# Side-chain replacements in a minibinder against a PAS domain-containing protein

## The site and the starting design

A binder at this site has to satisfy several kinds of chemistry at once. Hydrophobic side chains on the target's strands lie beside a helix that mixes nonpolar and acidic residues, while a nearby loop presents an arginine and exposed backbone. Covering the nonpolar surface must not leave the neighboring polar groups without partners.

The target is a PAS domain-containing protein from Methanomicrobiales, and the binder is a 79-residue minibinder. All structures and changes in binding described here are computational predictions that have not been confirmed by measurement.

Target sequence: METSVPPETDGVDAPALPLEALIDEMERIPEPSVFVLTGGLIAAVNPATARLAGIRVTGMTIAEVLERYGACRADGSRIIPADLPCARALRGEIVDQGERLELGLPDGSVYRALVTSTPVVVEGKVVAALSVLHDFDAYVWGLASSSPPDADGPAEGR

Starting binder sequence: SVIEYIRESIERLAREYGIKLVRMELEPGERNGISPVMLYLEFPPEAGGPSTERELAIATDPESVEVALQYIEQLFKKQ

Predicted starting complex, target first:
């Protein structure tokens, strides 16, 4: 109900969340999340990202991170920086279904991610993107389980 | 300068919210034509736990600076 950017979509009223809401979401989520500015600079990460990455990734670009962790699509094919979910979101695309990517972690293991990304809009302009790297194995396991945990209520907005 | 503007803004916010700016460094080299500024912050402990350290980067172009400062202000308010 609050003043938002001019609505460009029909249906729900959540095309792009206000910056404050996105920051609150990122800081609360237990999954790795990154805040990316235009130009591809990683400006902030949440604690889960810091643990996953093993090194400082703030101040790196998405292209550098893609190369550093050997990011590829689930089928092993290359992904270029412009096709990353965050880059798509920086162009205004809401990547809410996610893209399956695999990252080679420092300990030699592979992190299988379903990556979502949301544009951050200020005064009608996309100025950043928020990406979440969901654990794909947990996502698939959740789909196979038809019931969420026994405490299913609308009060569990996170 | 943009660097001084960033420093003054962060120092003001840090004082307002009780956050310590540990250091601020200009990252060497360019990233997409812009050298980022690294901020190293220490947040006060929560409920007797340890203090936490956070690292942030700010691109120095005018538009990115303002978005980054808004992010940082919201992060500080959360503390």
């Amino acid at each position: 109900m609050e003043t938002s950017v001019p609505p460009e979509t029909d249906g729900v009223d959540a095309p792009a969340l206000p910056l404050e809401a996105l920051i609150d979401e990122m800081e609360r989520i237990p999954e790795p999340s990154v805040f990316v500015l235009t130009g591809g600079l990683i400006a902030a990460v949440n604690p889960a990202t810091a643990r996953l990455a093993g090194i400082r990734v703030t101040g790196m670009t998405i292209a550098e991170v893609l190369e550093r962790y050997g990011a590829c699509r689930a089928d092993g094919s290359r992904i270029i920086p412009a096709d990353l979910p965050c880059a798509r979101a920086l162009r205004g695309e809401i990547v809410d279904q996610g893209e399956r990517l695999e990252l080679g972690l420092p300990d030699g293991s592979v992190y299988r991610a379903l990556v979502t990304s949301t544009p951050v809009v200020v005064e009608g302009k996309v100025v950043a993107a928020l990406s979440v790297l969901h654990d794909f194995d947990a996502y698939v396991w959740g789909l196979a389980s038809s019931s969420p945990p026994d405490a299913d209520g609308p009060a569990e907005g996170r | 300068s943009v660097i001084e503007y960033i420093r003054e803004s962060i120092e003001r916010l840090a004082r307002e919210y009780g956050i310590k700016l540990v250091r601020m460094e200009l990252e060497p080299g360019e990233r997409n034509g812009i050298s980022p500024v690294m901020l190293y912050l220490e947040f006060p402990p929560e409920a007797g736990g340890p203090s936490t350290e956070r690292e942030l980067a700010i691109a120095t172009d005018p538009e990115s600076v303002e978005v980054a400062l808004q992010y940082i202000e919201q992060l500080f308010k959360k503390q």

In the starting model, the binder's second helix lays Val67 on target Phe35, Leu37 and Val127, and Tyr71 on target Ile23, Met26, Phe35 and Ala44. On the binder's third strand, Ala57 pairs backbone to backbone with target Ala43. Each variant is built on and compared with the parent, the best design up to that point. Replacements always refer to the binder.

## The binder's strands and adjoining loops

Introducing N32D and M38E together is predicted to lower binding. In the parent, loop residue Asn32 hydrogen-bonds to the backbone of target Gly39, and Met38 on the second strand rests against target Arg56 and Thr58. The variant yields no reliable bound structure, so its contacts are unknown. Two new carboxylates may be costly to desolvate, but the effects of the replacements cannot be separated.

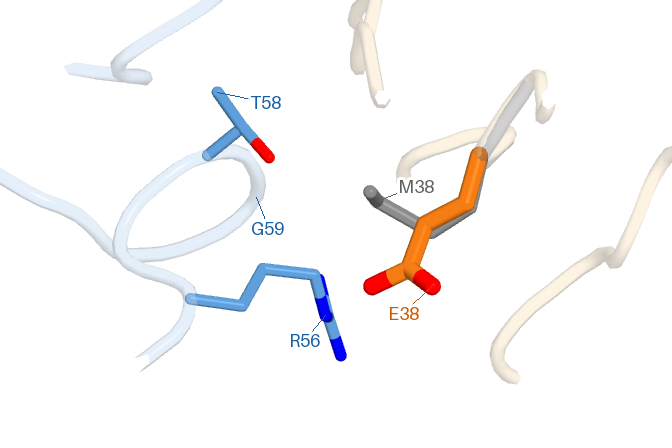
M38E, with the variant laid onto the parent's pose, showing the old side chain in gray, the new one in orange and target Arg56, Thr58 and Gly59 in blue. Here and below, any dashes link polar atoms that lie close in one sampled model; only those that persist from model to model count as bonds in the text.

E55D counts as a large win for predicted binding. Glu55, on the third strand, only packs against target Arg56, whereas Asp55 forms a salt bridge with it and also touches Thr58. Binder Leu39 gains a backbone hydrogen bond to the same arginine, while binder Glu27 gives up its salt bridge there. The charge is unchanged, so the shorter side chain probably places its carboxylate better. This variant becomes the parent.

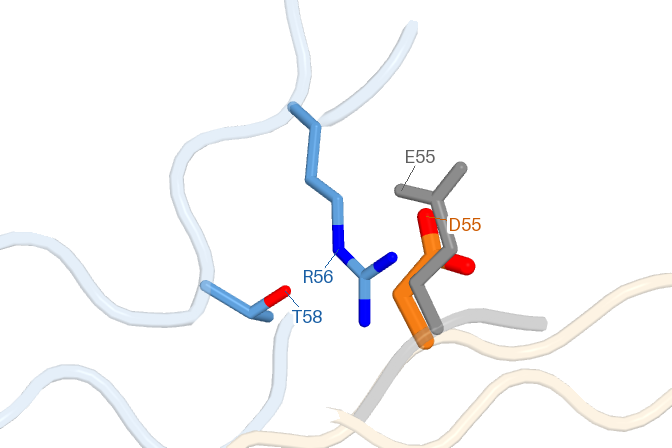
E55D beside target Arg56 and Thr58.

What A59D does to predicted binding is weaken it sharply. Ala59, in the loop after the third strand, only grazes target Leu37 and Leu41. Asp59 presses against Leu41, and the backbone hydrogen bond from binder Leu39 to target Arg56 disappears. A larger, charged group beside leucine plausibly both crowds the site and loses hydration. The parent is kept.

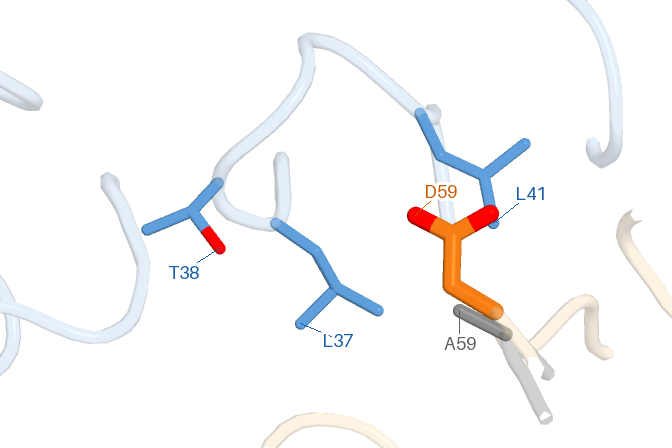
A59D with target Leu37, Thr38 and Leu41.

The variant combining M38Y and L75I is modelled to engage the target far less strongly than the parent. Met38 lies against target Arg56 and Gly59 in the parent, and Leu75, on the second helix, against target Glu27. No dependable placement emerges for the variant. A rigid ring or a β-branched helix residue could each disturb the fit, and neither can be singled out.

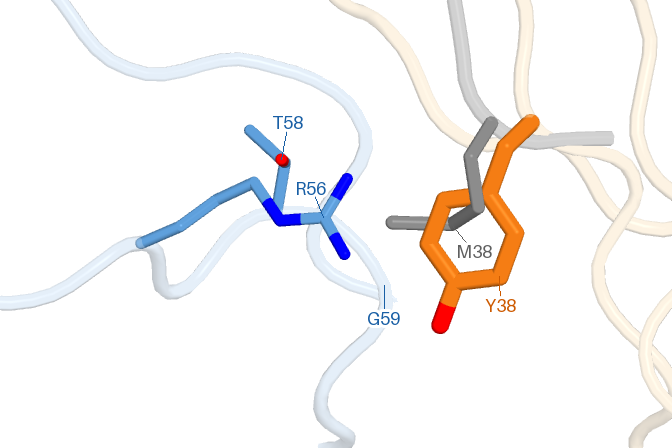
M38Y with target Arg56, Thr58 and Gly59.

## The second helix and the sheet

Q70L together with K78R is expected to improve binding. Both positions are on the second helix. Leu70 keeps the contact that glutamine makes with target Leu19, now pairing two nonpolar side chains. Arg78 preserves the lysine's salt bridge to target Asp24 and adds packing on Glu27, although it also approaches the like-charged Arg28. Elsewhere, binder Asp55 now hydrogen-bonds to target Thr58. Either replacement could supply the gain, and both are carried forward in the new parent.

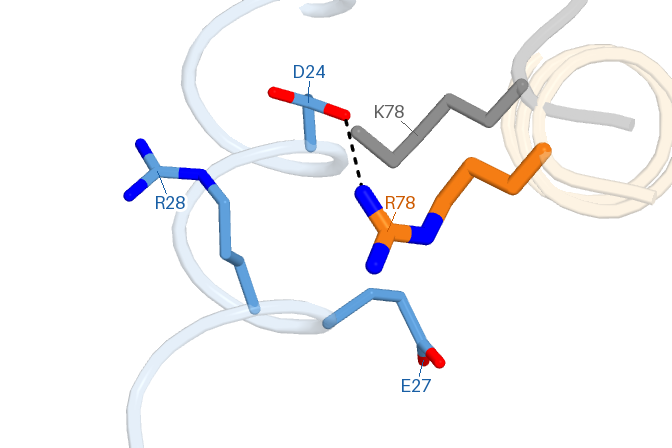
K78R with target Asp24, Glu27 and Arg28.

Under D55E, the predicted interface becomes much weaker. The restored glutamate still lies against target Arg56, but it makes neither the aspartate's salt bridge to that residue nor its hydrogen bond to Thr58. This reversal, in a different sequence background, supports the inference that side-chain length matters here. Asp55 stays.

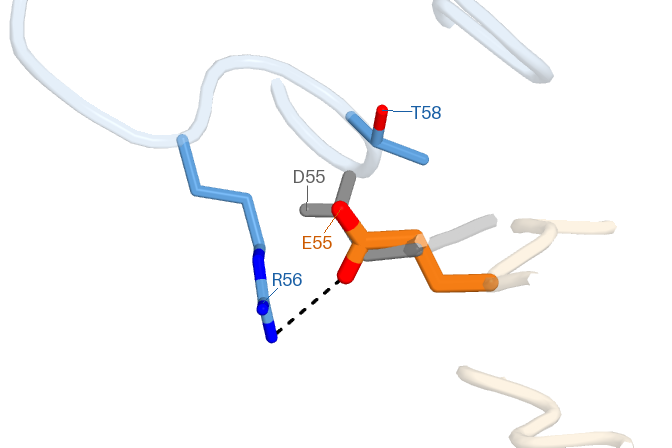
D55E beside target Arg56 and Thr58.

Introducing L39Y is predicted to lower binding substantially. This second-strand residue meets target Arg56 through a backbone hydrogen bond, which tyrosine retains. The contacts do not explain the loss, though the bulky ring may fit poorly within the binder itself.

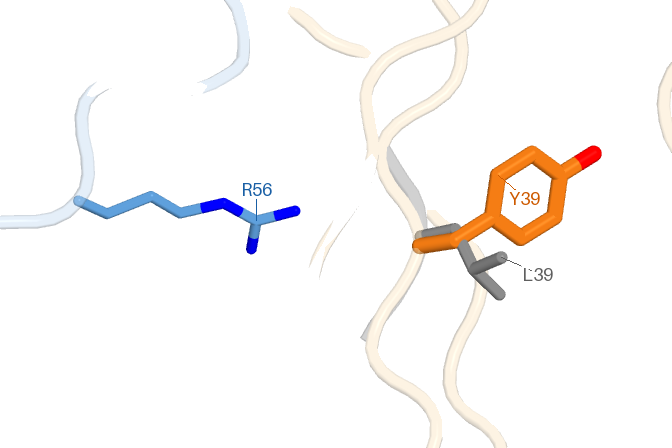
L39Y near target Arg56.

S64I rates as a heavy loss for predicted binding. Ser64, early in the second helix, scarcely reaches target Leu37, whereas isoleucine packs against it. Meanwhile, binder Arg31 loses contact with target Gly59 and Met60, and binder Met38 shifts from Gly59 to Thr58. The branched side chain may nudge the binder out of position, so a new hydrophobic contact need not be a benefit.

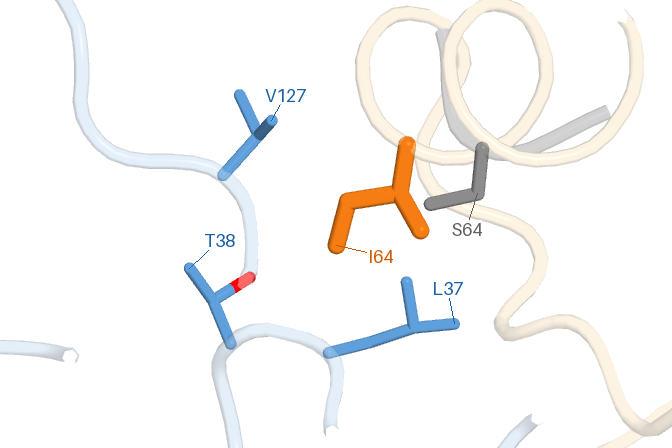
S64I with target Leu37, Thr38 and Val127.

The combined effect of M38Q and A59W on predicted binding is to weaken it greatly. Gln38 stays against target Arg56 and hydrogen-bonds to both it and Thr58. Trp59 goes well beyond alanine's light touch, covering target Leu37, Gly39 and Leu41 and hydrogen-bonding to the backbone of Thr38. Despite these additions, the bond from binder Leu39 to target Arg56 is lost, as with A59D. Crowding at position 59 is a plausible cause, but the pair does not isolate it.

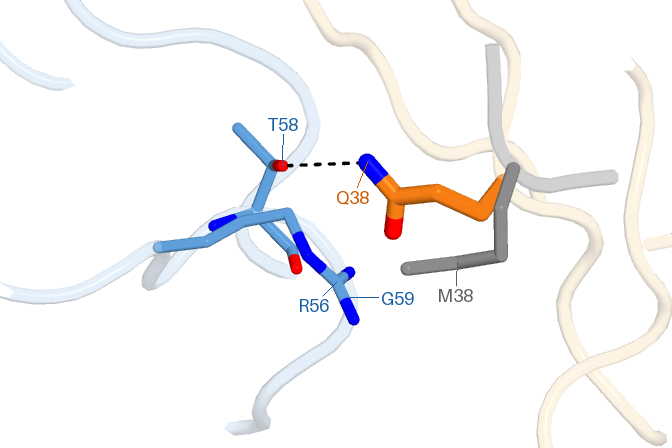
M38Q with target Arg56, Thr58 and Gly59.

## Helix and loop positions around the target's hydrophobic surface

The L69K variant engages the target less strongly than the parent in the prediction. Neither leucine nor lysine at this second-helix position makes a persistent target contact. Binder Arg31 and Met38 both move off target Gly59, which suggests an indirect effect, perhaps through the binder's own packing.

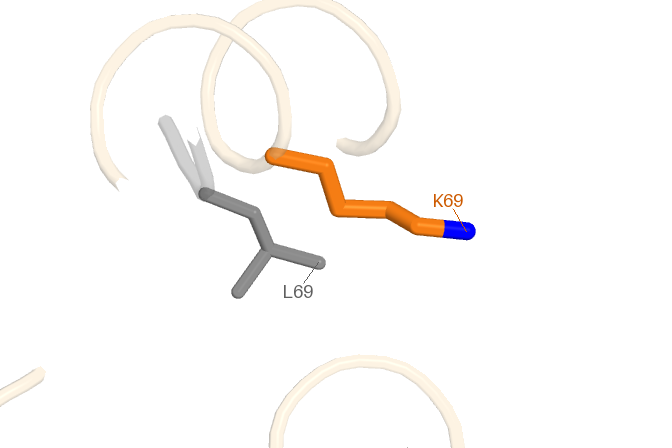
L69K, with no target residue close enough to be drawn.

I34V is expected to leave binding about as it is. Loop residue Ile34 only brushes target Gly39, Leu41 and Thr61, and the shorter valine has no lasting contact. The missing methyl group apparently contributes little. The parent retains isoleucine.

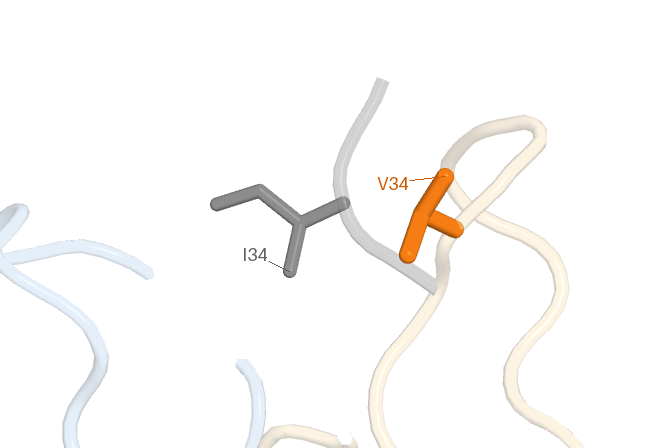
I34V, with the parent laid onto the variant's pose and no target residue near enough to be drawn.

Under A59T, the modelled interface becomes much weaker. Threonine packs on target Leu41, which alanine hardly touches, and the backbone bond from binder Leu39 to target Arg56 again disappears. Aspartate, threonine and tryptophan (the last alongside M38Q) differ widely in chemistry but share this pattern. Size is therefore a likelier cause than charge alone.

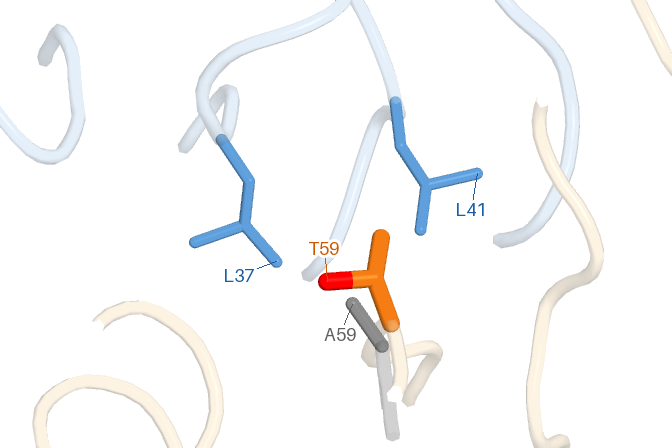
A59T with target Leu37 and Leu41.

Introducing A68M is predicted to raise binding. Ala68, on the second helix, has no consistent target contact, whereas methionine reaches target Phe35, Leu37 and Ala43. Its flexible, nonpolar side chain appears to fill unused space over the target's strands. The gain comes despite the loss of hydrogen bonds from binder Asp55 to target Thr58 and from binder Arg31 to target Gly59. This variant becomes the parent.

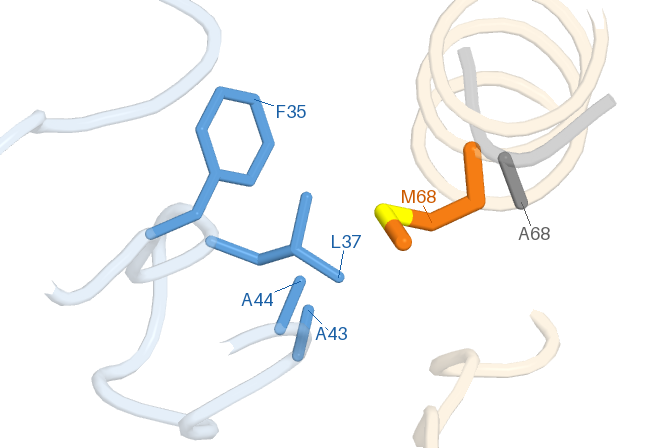
A68M with target Phe35, Leu37, Ala43 and Ala44.

V67L counts as neutral for predicted binding. On the same helix, leucine keeps valine's contacts with target Phe35 and Val127 and extends to Leu19, while binder Glu63 stops packing on Val127. These small changes may offset each other, and valine is retained.

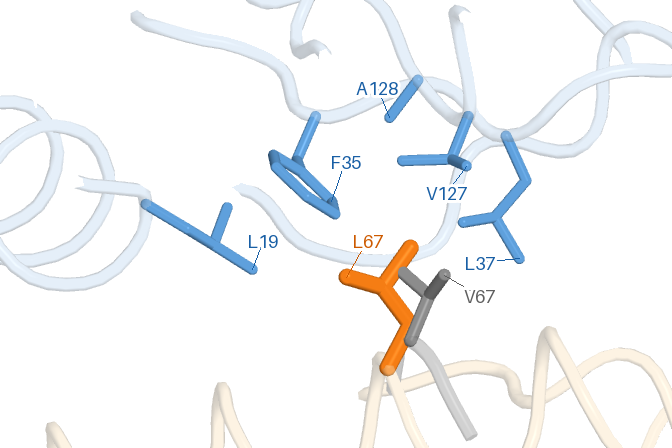
V67L with target Leu19, Phe35, Leu37, Val127 and Ala128.

What L75S does to predicted binding is weaken it. Leu75 lies along target Glu27, but serine makes only glancing contact with that residue and Ile23. Farther away, target Arg56 loses its salt bridge with binder Asp55 and its hydrogen bond with binder Leu39, pairing with binder Glu27 instead. The leucine's bulk may help seat the whole binder, even though its partner is a charged residue.

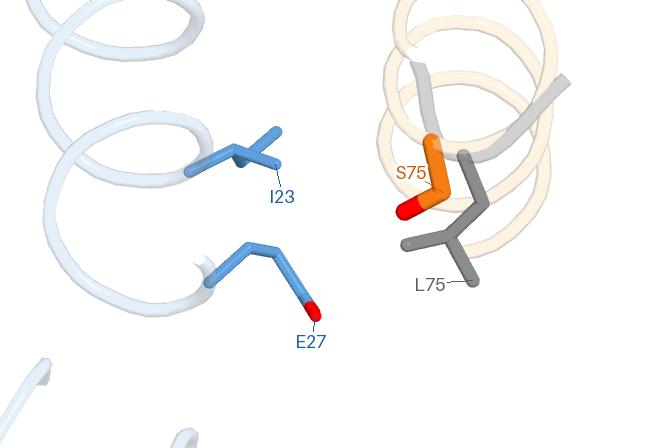
L75S, with the parent laid onto the variant's pose, near target Ile23 and Glu27.

The V67M variant is computed to engage the target less strongly than the parent. Methionine touches target Phe35 and Val127 just as valine does, so the contacts offer no explanation. Since leucine is tolerated, this position may prefer a branched side chain to a longer, more flexible one.

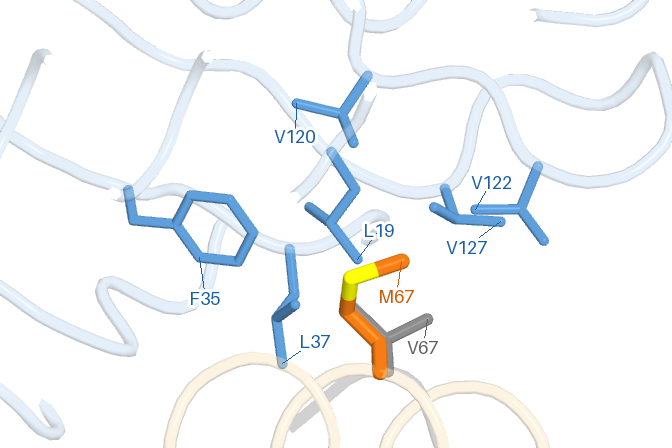
V67M with target Leu19, Phe35, Leu37, Val120, Val122 and Val127.

## The second strand and the loop before it

L39I is expected to leave binding essentially unchanged. The backbone hydrogen bond to target Arg56 persists, and binder Arg31 regains one to target Gly59. Taken with L39Y, this suggests that the position accepts an aliphatic residue of leucine's size but not a large aromatic one. Leucine remains in the parent.

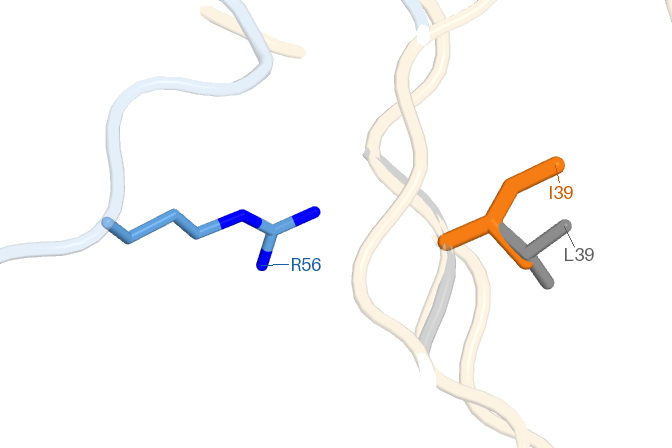
L39I near target Arg56.

Under P36E, the predicted interface becomes weaker. Pro36 packs on target Leu41, whereas glutamate only skims Leu41 and Gly59. Binder Leu39 and Leu56 both lose their backbone hydrogen bonds to target Arg56. Proline probably provides both a nonpolar contact and a rigid entry into the strand, and it is kept.

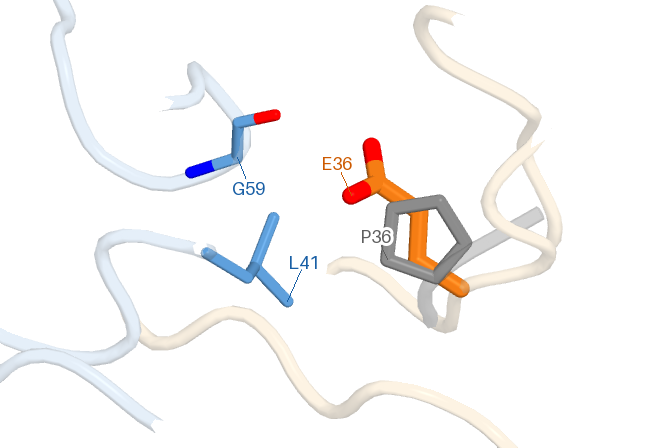
P36E with target Leu41 and Gly59.

## The resulting design

The best design overall carries E55D, A68M, Q70L and K78R. Its modelled interface is confident, and its predicted binding is far better than that of the starting design.

Final binder sequence: SVIEYIRESIERLAREYGIKLVRMELEPGERNGISPVMLYLEFPPEAGGPSTERDLAIATDPESVEVMLLYIEQLFKRQ

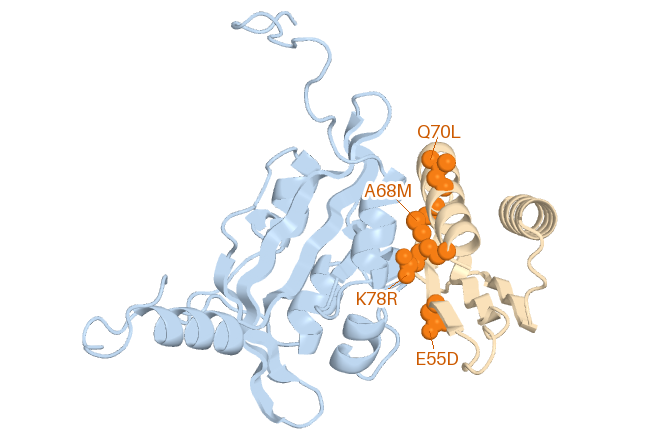
The whole final complex, with the target in pale blue, the binder in pale orange and the side chains that differ from the start as orange spheres.

## What this target asks of a binder

Around target Arg56, the predictions favor aspartate over glutamate at binder position 55, together with backbone hydrogen bonds from binder Leu39 and Leu56. Position 39 accepts leucine or isoleucine. Nearby, binder Ala57 pairs with the backbone of target Ala43, and binder Pro36 covers target Leu41. Met38 is the cautious choice, although its alternatives appear only in double replacements.

Over the hydrophobic surface around target Phe35, the predictions favor valine or leucine at binder position 67 and methionine at 68, alongside Tyr71, which is never varied. Against the target's helix, they favor keeping binder Leu75 and adopting Leu70 and Arg78 as a pair, facing target Leu19 and Asp24 respectively. Salt bridges from binder Arg31, Arg54, Glu63 and Lys77 to target Glu64, Glu27, Lys125 and Glu20 complete the modelled interface, though their individual value is untested.

The predictions disfavor enlarging binder Ala59, as well as isoleucine at 64, tyrosine at 39, methionine at 67, glutamate at 36, serine at 75 and lysine at the non-contacting position 69. Added contacts alone are a poor guide. The models favor bulk where space appears to be free and where the salt bridge and backbone hydrogen bonds to target Arg56 stay intact.